Researcher: The target is [ribosomal protein bS18]-alanine N-acetyltransferase from Ferrimonas aestuarii, or possibly one domain of it: MGNVVETIMNIEFFPFEQFPMAALLEIESACHPFPWTEAVLSGCQGQGYDFVVAAIKGKPIGYYITHRVLDEATLMNICVHPNHQGKGYGGQLLQNALERLKRHSITHCFLEVRASNKGAGALYQKLGFLLIDKRKGYYRTNGEREDALVMSLQLQ

The starting design is an 84-residue minibinder: QEIEYFPDENILRFGDSLFAYTKIPGEGMYIFRFVLERNGERKRRYILAYEEDDKLYAKIIGGEEKVFSDFESMLKYLARKLAQ

In silico complex, binder last:
């Protein structure tokens, strides 16, 4: 069995390779009306990628994907299956991601989030992410445009 | 000067300018710029860039968005602008 990195409140973290991509795609599809394709999701591997799955009793419930380049990282995706939301797991996933980045000597983490995604925005702010810019009209939804909030966190 | 591509490391080089980047699938490209200076001093600037309708849009964080007709022109402009 693969490396068990951390256990928090019956949640365990594993490299994504230990799970069928179909199971991870089911989580992706449940989290987003416009989910990433299998090709995009499975392509998040190789140098600098951390694709880490959270599981309860061996069953995946969420994951995060970060990409490290030099001493910086981007949080590319973070997702908790709706059936497991509202239980603090999103915060646990994000904390696990940030701890892993620190172990890789990462000094800054960046992300984009839709301005309308208040839940994710609040979580990021709680963990110390600061707004550093906006992309006017970056996201498109049903004939409308929505700003992207660009946030950063200094880890060291 | 020519652009050197190191796609396996997500790095582009133009002269003394080094661009570390992450491409966000379906959304855009983050370009993080490092300028390696003599005596180890490093300048850091953050750039947001994306493609739309065969044009490139790029913005140094805190500044104005610029439009470019091609990737090379965009990188040359950014390298010169950020070397200051």
């Amino acid at each position: 069995m693969g490396n068990v990195v951390e256990t928090i409140m019956n949640i365990e973290f594993f490299p994504f390779e230990q799970f069928p991509m179909a199971a991870l795609l089911e989580i992706e599809s449940a989290c987003h009306p416009f989910p990433w394709t299998e090709a995009v999701l499975s392509g998040c591997q190789g140098q600098g990628y951390d694709f880490v799955v959270a599981a309860i009793k061996g069953k995946p419930i969420g994951y995060y994907i970060t990409h490290r380049v030099l001493d910086e990282a981007t949080l590319m995706n973070i997702c908790v299956h709706p059936n497991h939301q509202g239980k603090g797991y999103g915060g646990q996933l994000l904390q696990n991601a940030l701890e892993r980045l620190k172990r890789h000597s990462i000094t800054h983490c960046f992300l984009e989030v839709r301005a309308s995604n208040k839940g994710a925005g609040a979580l990021y702010q709680k963990l110390g992410f600061l707004l550093i810019d906006k992309r006017k009209g970056y996201y498109r939804t049903n004939g409308e445009r929505e700003d992207a909030l660009v946030m950063s966190l200094q880890l060291q | 000067q020519e652009i050197e591509y190191f796609p396996d490391e997500n790095i582009l080089r133009f002269g003394d300018s080094l661009f570390a980047y992450t491409k966000i699938p379906g959304e855009g490209m983050y370009i993080f710029r490092f300028v390696l200076e003599r005596n180890g001093e490093r300048k850091r600037r953050y750039i947001l860039a994306y493609e739309e309708d065969d044009k490139l849009y790029a913005k140094i964080i805190g500044g104005e968005e610029k439009v470019f007709s091609d990737f090379e022109s965009m990188l040359k402009y950014l390298a010169r602008k950020l070397a200051q």

Where do they meet?

Modeller: The structures and binding effects are all predictions, as none of these binders has been made or assayed. The binder's second and third strands cover target H67, V69, L70, T74 and M76, reaching W36 and V40. Its fifth strand runs from the target's acidic D71 and E72, past F110, to Y138 and the basic R135, R140 and R145.

Researcher: Binder loop residue E65 grazes target R135. What does E65N do?

Modeller: It is predicted to be neutral. The asparagine hydrogen-bonds to R135, apparently for no net benefit, so the starting sequence remains the working design.

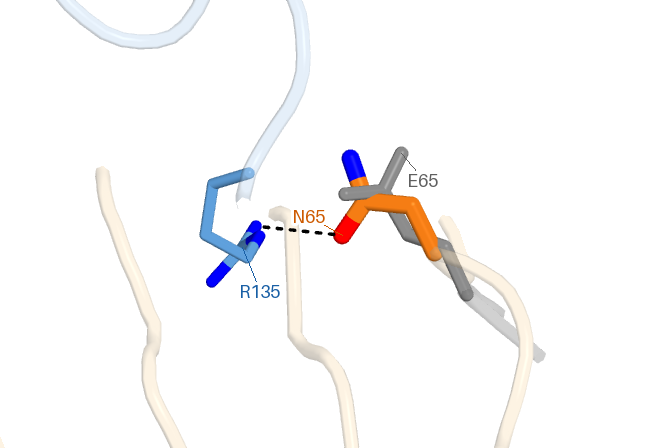
E65N beside target R135, with the old side chain gray, the new one orange and target residues blue. Only one of the repeated predictions is pictured each time, with dashes for its possible hydrogen bonds; only those that persist from model to model count as bonds in the text.

Researcher: And N10H with Y46L? In the binder's second strand, N10 hydrogen-bonds to target H67 and rests against it; in the fifth, Y46 lies on target F110.

Modeller: Predicted affinity rises, and both edits enter the working design. H10 keeps the H67 contact without the hydrogen bond, and L46 still meets F110. Histidine may stack better, or leucine may fit more easily, but their contributions can't be separated.

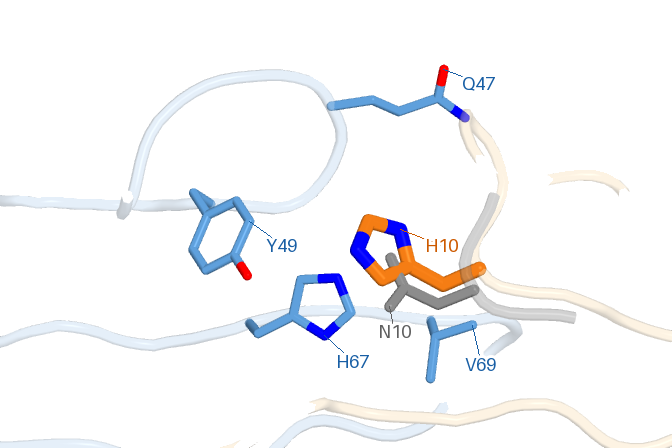
N10H among target Q47, Y49, H67 and V69.

Researcher: What about R13I, at a second-strand position with no lasting target contact?

Modeller: Predicted affinity is about unchanged, and the edit is left out. Isoleucine makes no steady contact either, which probably explains the indifference.

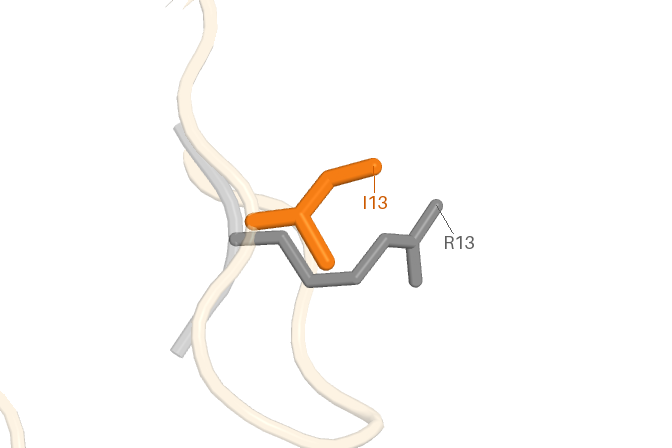
R13I, with no target residue near enough to draw.

Researcher: Suppose T22K comes with L46H. Third-strand T22 hydrogen-bonds to target H67 and nestles against H67, T74 and M76, while L46 touches target F110.

Modeller: That variant scores far below the working design. It can't be placed reliably on the target, so its contacts are unknown. A long, charged lysine may not fit threonine's niche, and histidine may suit F110 less than leucine does.

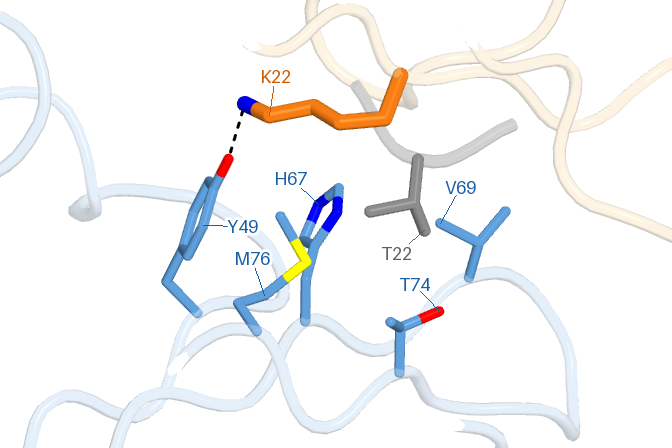
T22K with target Y49, H67, V69, T74 and M76.

Researcher: How do E9L and E52F fare together? Loop residue E9 brushes target Q47 and V69, and fifth-strand E52 forms a salt bridge with target R145.

Modeller: They are expected to hurt. L9 stays peripheral, and F52 leans on R145 without pairing with its charge. That lost salt bridge is a plausible cost, although binder E65 gains one with target R135.

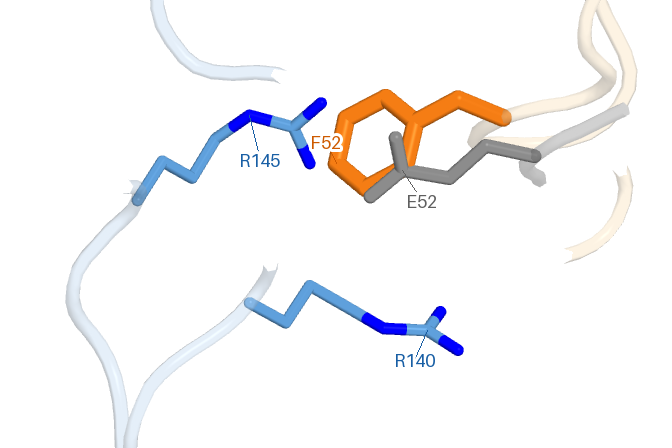
E52F beside target R140 and R145.

Researcher: Next come G26D and Y50E. Third-strand G26 has no regular partner, while fifth-strand Y50 lies against target R135 and Y138.

Modeller: The pair is predicted to be beneficial and joins the working design. D26 skims target W36, E50 keeps the Y138 contact, and binder R33 gains a hydrogen bond to the backbone of target A73. Added negative charge may suit the target's nearby arginines, though neither edit can be credited alone.

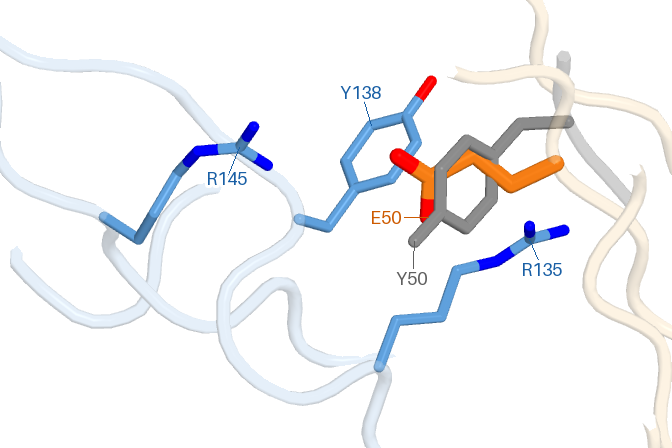
Y50E with target R135, Y138 and R145.

Researcher: What happens with G28D? That loop glycine just reaches target Y138.

Modeller: Predicted affinity falls. D28 finds no steady partner, binder R33 loses its bond to target A73, and binder E50 leaves Y138, although binder R42 pairs with target D71. Glycine may allow a turn that aspartate strains.

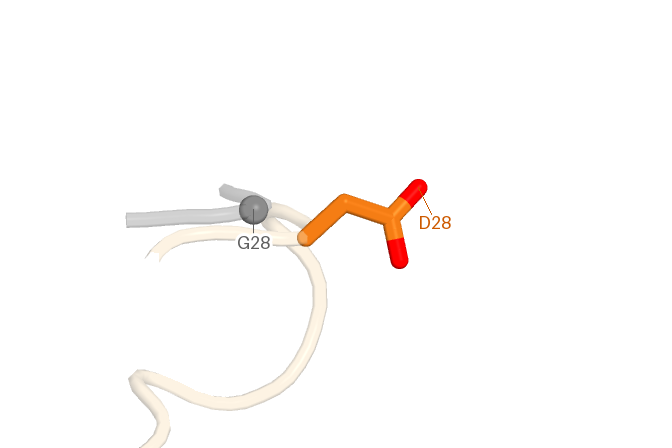
G28D, with no target residue within drawing range.

Researcher: Take E9Q with A20L. E9 lightly touches target Q47 and V69, and third-strand A20 sits on target V69 and L70.

Modeller: Predicted affinity falls sharply. Both new residues keep the old partners, but binder R33 comes off V69, while binder I11 reaches L70 and binder R42 bridges to target D71. Leucine may be too bulky here, even against a hydrophobic patch, though E9Q could contribute.

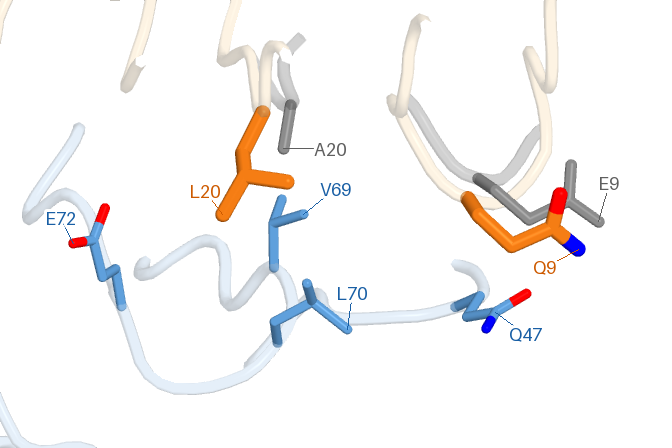
A20L and E9Q with target Q47, V69, L70 and E72.

Researcher: And V35I alone? This fourth-strand valine has only a glancing contact with target L70.

Modeller: It is predicted to be deleterious. Isoleucine settles more fully against L70, so the contacts don't explain the loss.

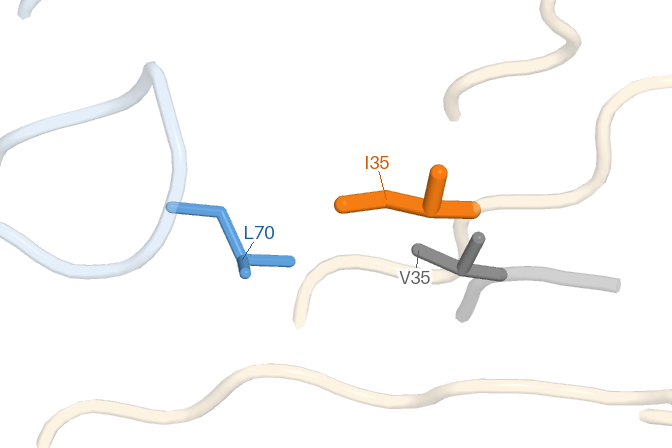
V35I next to target L70.

Researcher: Binder H10 rests on target H67. What does H10F give?

Modeller: A large drop in predicted affinity. Phenylalanine contacts both H67 and target Y49, but the backbone of binder G62 loses a hydrogen bond to target D133. Perhaps the larger, nonpolar ring seats the binder less well overall.

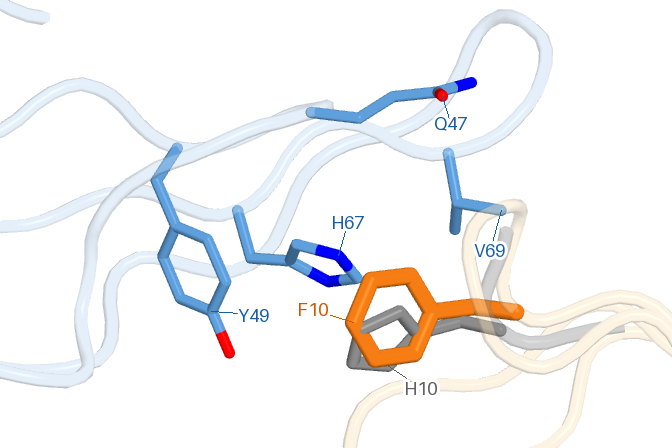
H10F among target Q47, Y49, H67 and V69.

Researcher: How about E27D with I31Q? Loop residue E27 hydrogen-bonds through its backbone to target Y138, and fourth-strand I31 skirts target T74, F110, E112 and R135.

Modeller: This variant scores below the working design. D27 merely grazes target R140, and Q31 has no stable contact. Binder R33 loses target V69, E72 and A73, although binder R44 gains target H108. Either edit might unsettle the fourth strand.

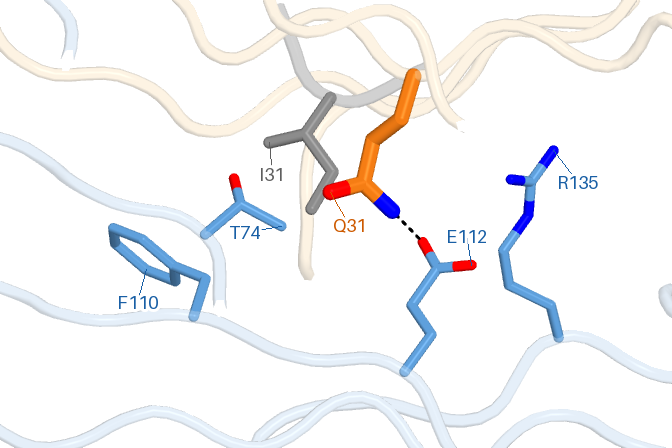
I31Q with target T74, F110, E112 and R135.

Researcher: Then D26E with A49V? D26 skims target W36, and the backbone of fifth-strand A49 hydrogen-bonds to target R135.

Modeller: The combination is expected to hurt. E26 bonds to the backbone of target T37 and touches target V40, but V49 loses the R135 bond, and binder G62 loses its bond to target D133. Those backbone losses may outweigh the gains.

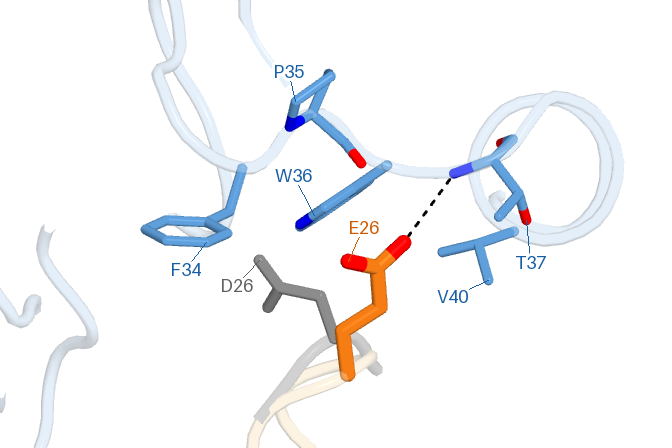
D26E near target F34, P35, W36, T37 and V40.

Researcher: Another variant combines Y21T and D26Y. Both third-strand residues make faint contacts, Y21 with target H67 and V69, and D26 with target W36.

Modeller: It is predicted to be strongly deleterious. T21 stays marginal, while Y26 lies on target Y139 and hydrogen-bonds to target R114 and the R140 backbone. Amid other gains, binder M29 loses target Y138, and binder R33 loses target V69 and E72. The rearrangement may be costly, or Y21 may support the binder's own fold.

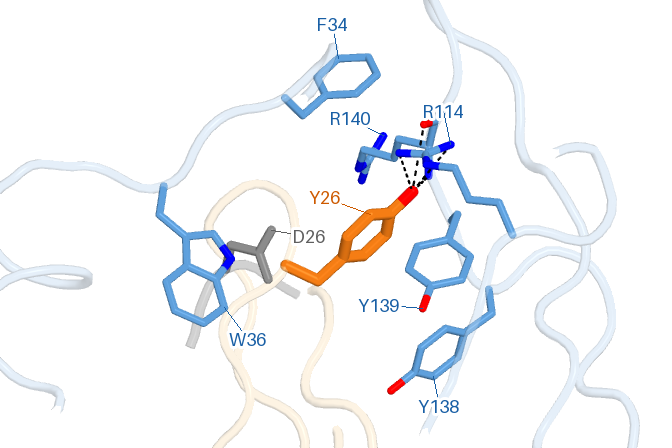
D26Y with target F34, W36, R114, Y138, Y139 and R140.

Researcher: What of E9L with R44E? E9 brushes target Q47 and V69, and fifth-strand R44 forms salt bridges with target D71 and E72.

Modeller: Predicted affinity falls steeply. L9 remains at the fringe, whereas E44 puts a negative charge beside both acids, and binder R33 loses target V69, A73 and T74. Repulsion is the likeliest cause, though the edit isn't isolated.

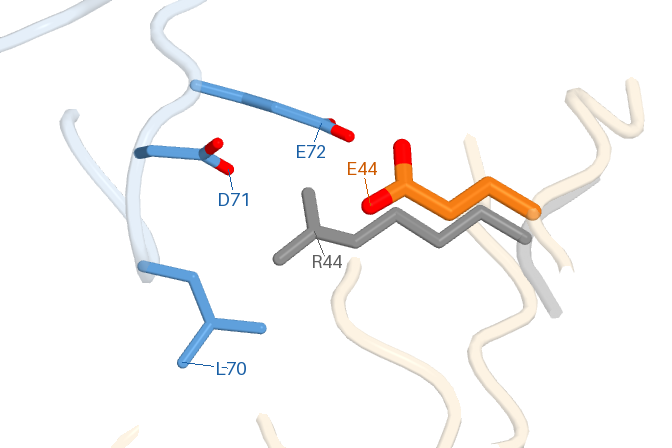
R44E beside target L70, D71 and E72.

Researcher: And D8G with V35T? Loop residue D8 just reaches target Q47, as V35 does target L70.

Modeller: Together they score below the working design. G8 still grazes Q47, but T35 lets go of L70, which binder I11 now meets, and binder R33 loses target V69 and A73. Threonine may be too polar for that spot, or glycine may loosen the loop.

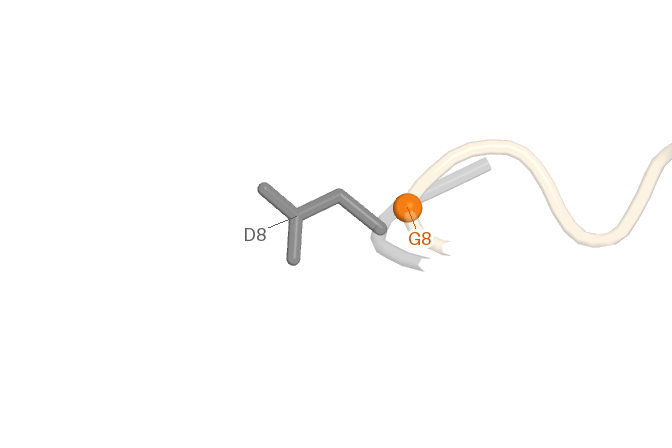
D8G, with no target residue close enough to show.

Researcher: Consider R33Q. Fourth-strand R33 lies along target V69 and E72, pairs with the charge of E72, and hydrogen-bonds to target T74 and the A73 backbone.

Modeller: That is expected to hurt badly. Q33 hydrogen-bonds to target T74 and E112, and the binder shifts. It gains third-strand contacts, but binder R44 parts from target D71 and binder L46 from target F110. This acidic region probably favors arginine's charge and reach.

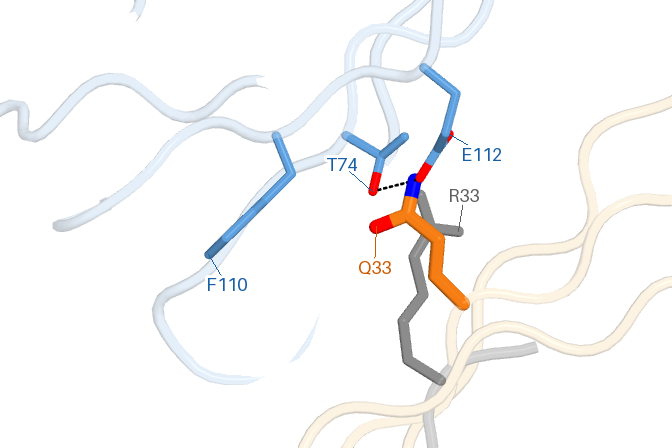
R33Q with target T74, F110 and E112, the old binder overlaid on the new pose.

Researcher: What does L46I do, given that L46 rests on target F110?

Modeller: Predicted affinity falls. The binder repositions, leaving I46 off F110 and only brushing target R135 and V150. Binder I24, P25 and E27 gain contacts, while binder R33 loses target V69, E72 and A73. Branching nearer the backbone may fit less well here.

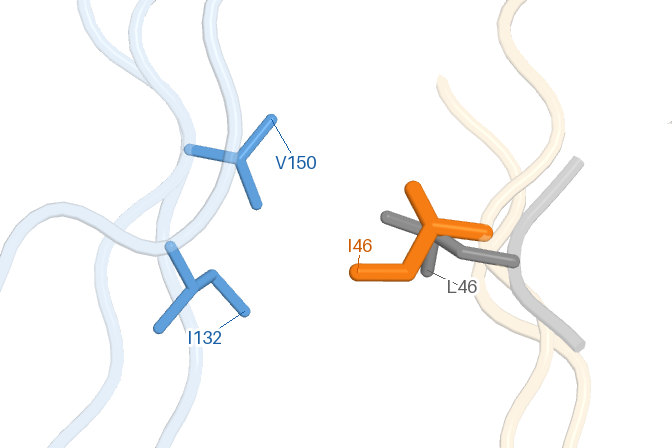
L46I with target I132 and V150, the old binder superposed on the new pose.

Researcher: How about the loop edits E9R and G63E? E9 grazes target Q47 and V69, and G63 has no consistent target contact.

Modeller: They are predicted to be deleterious. The contacts are essentially unchanged and offer no explanation.

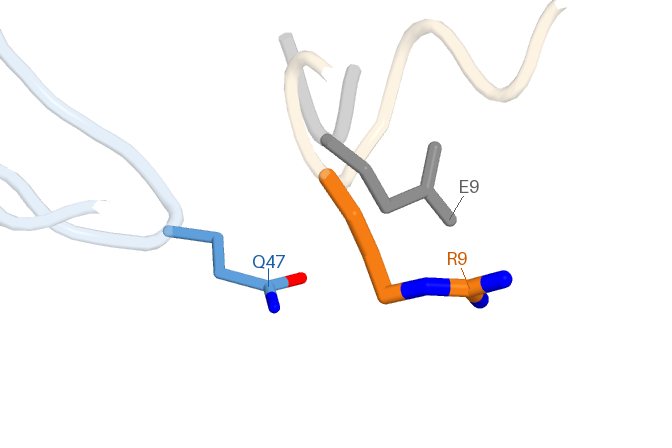
E9R beside target Q47.

Researcher: And I61E, where the loop isoleucine leans on target D133?

Modeller: Predicted affinity rises, so this variant becomes the working design. E61 has no steady target contact, and the binder shifts: its E9 meets target Q47, its I24 meets target T74, and its P25 backbone bonds to target W36, while its R33 leaves target V69 and E72. Glutamate beside the acidic D133 may encourage the move. Similar shifts accompany R33Q and L46I, however, so the new contacts alone don't explain the gain.

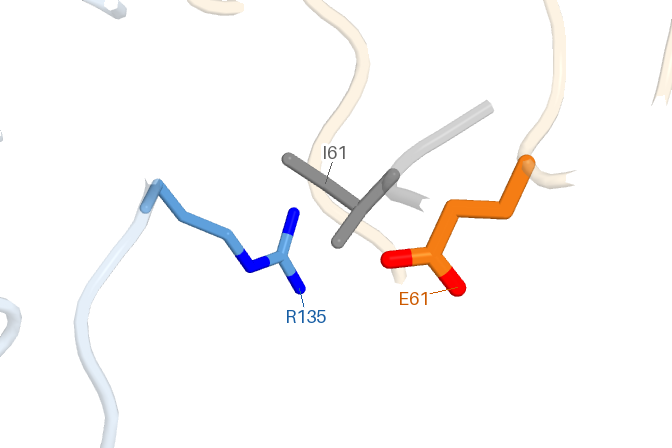
I61E with target R135, the old binder laid over the new pose.

Researcher: Which design is best overall?

Modeller: The one carrying N10H, G26D, Y46L, Y50E and I61E. It scores far above the start, with a confidently predicted interface: QEIEYFPDEHILRFGDSLFAYTKIPDEGMYIFRFVLERNGERKRRLILAEEEDDKLYAKIEGGEEKVFSDFESMLKYLARKLAQ

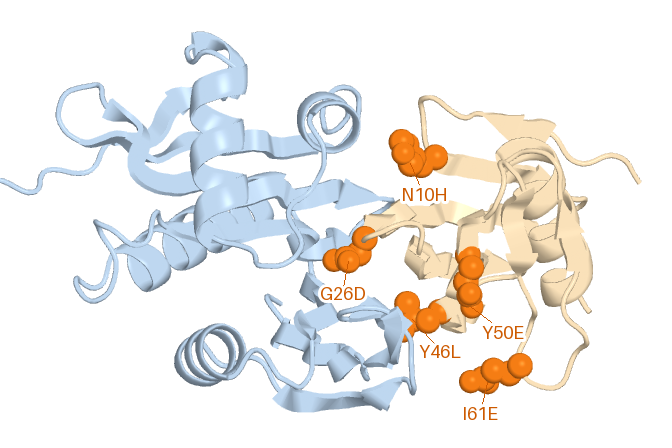
The final complex, with the target pale blue, the binder pale orange and side chains that differ from the start as orange spheres.

Researcher: So what does this target want from a binder?

Modeller: The predictions favor modestly sized side chains over target H67, V69, L70, T74 and M76: histidine at binder position 10, alanine at 20, a hydrogen-bonding threonine at 22 and valine at 35. Nonpolar residues extend the interface, with binder P25 on target W36 and V40, and binder I31 and L48 on target Y138. Binder position 46 favors leucine, which ends up against target R135 and V150.

They also favor matched charges. In the final model, binder R33 pairs with target E112, and binder R42 and R44 engage the target's D71 and E72 patch. Conversely, binder D26 pairs with target R114, and binder E50 with target R140 and R145. Binder position 61 does better with glutamate than isoleucine, even without a direct partner.

Single edits argue against glutamine at binder position 33, phenylalanine at 10, aspartate at 28 and isoleucine at 35 or 46. Paired edits warn, less certainly, against an acid at 44, bulk at 20, lysine at 22 and giving up backbone hydrogen bonds. Extra contact at one position is a poor guide to predicted affinity, because it often comes with losses elsewhere.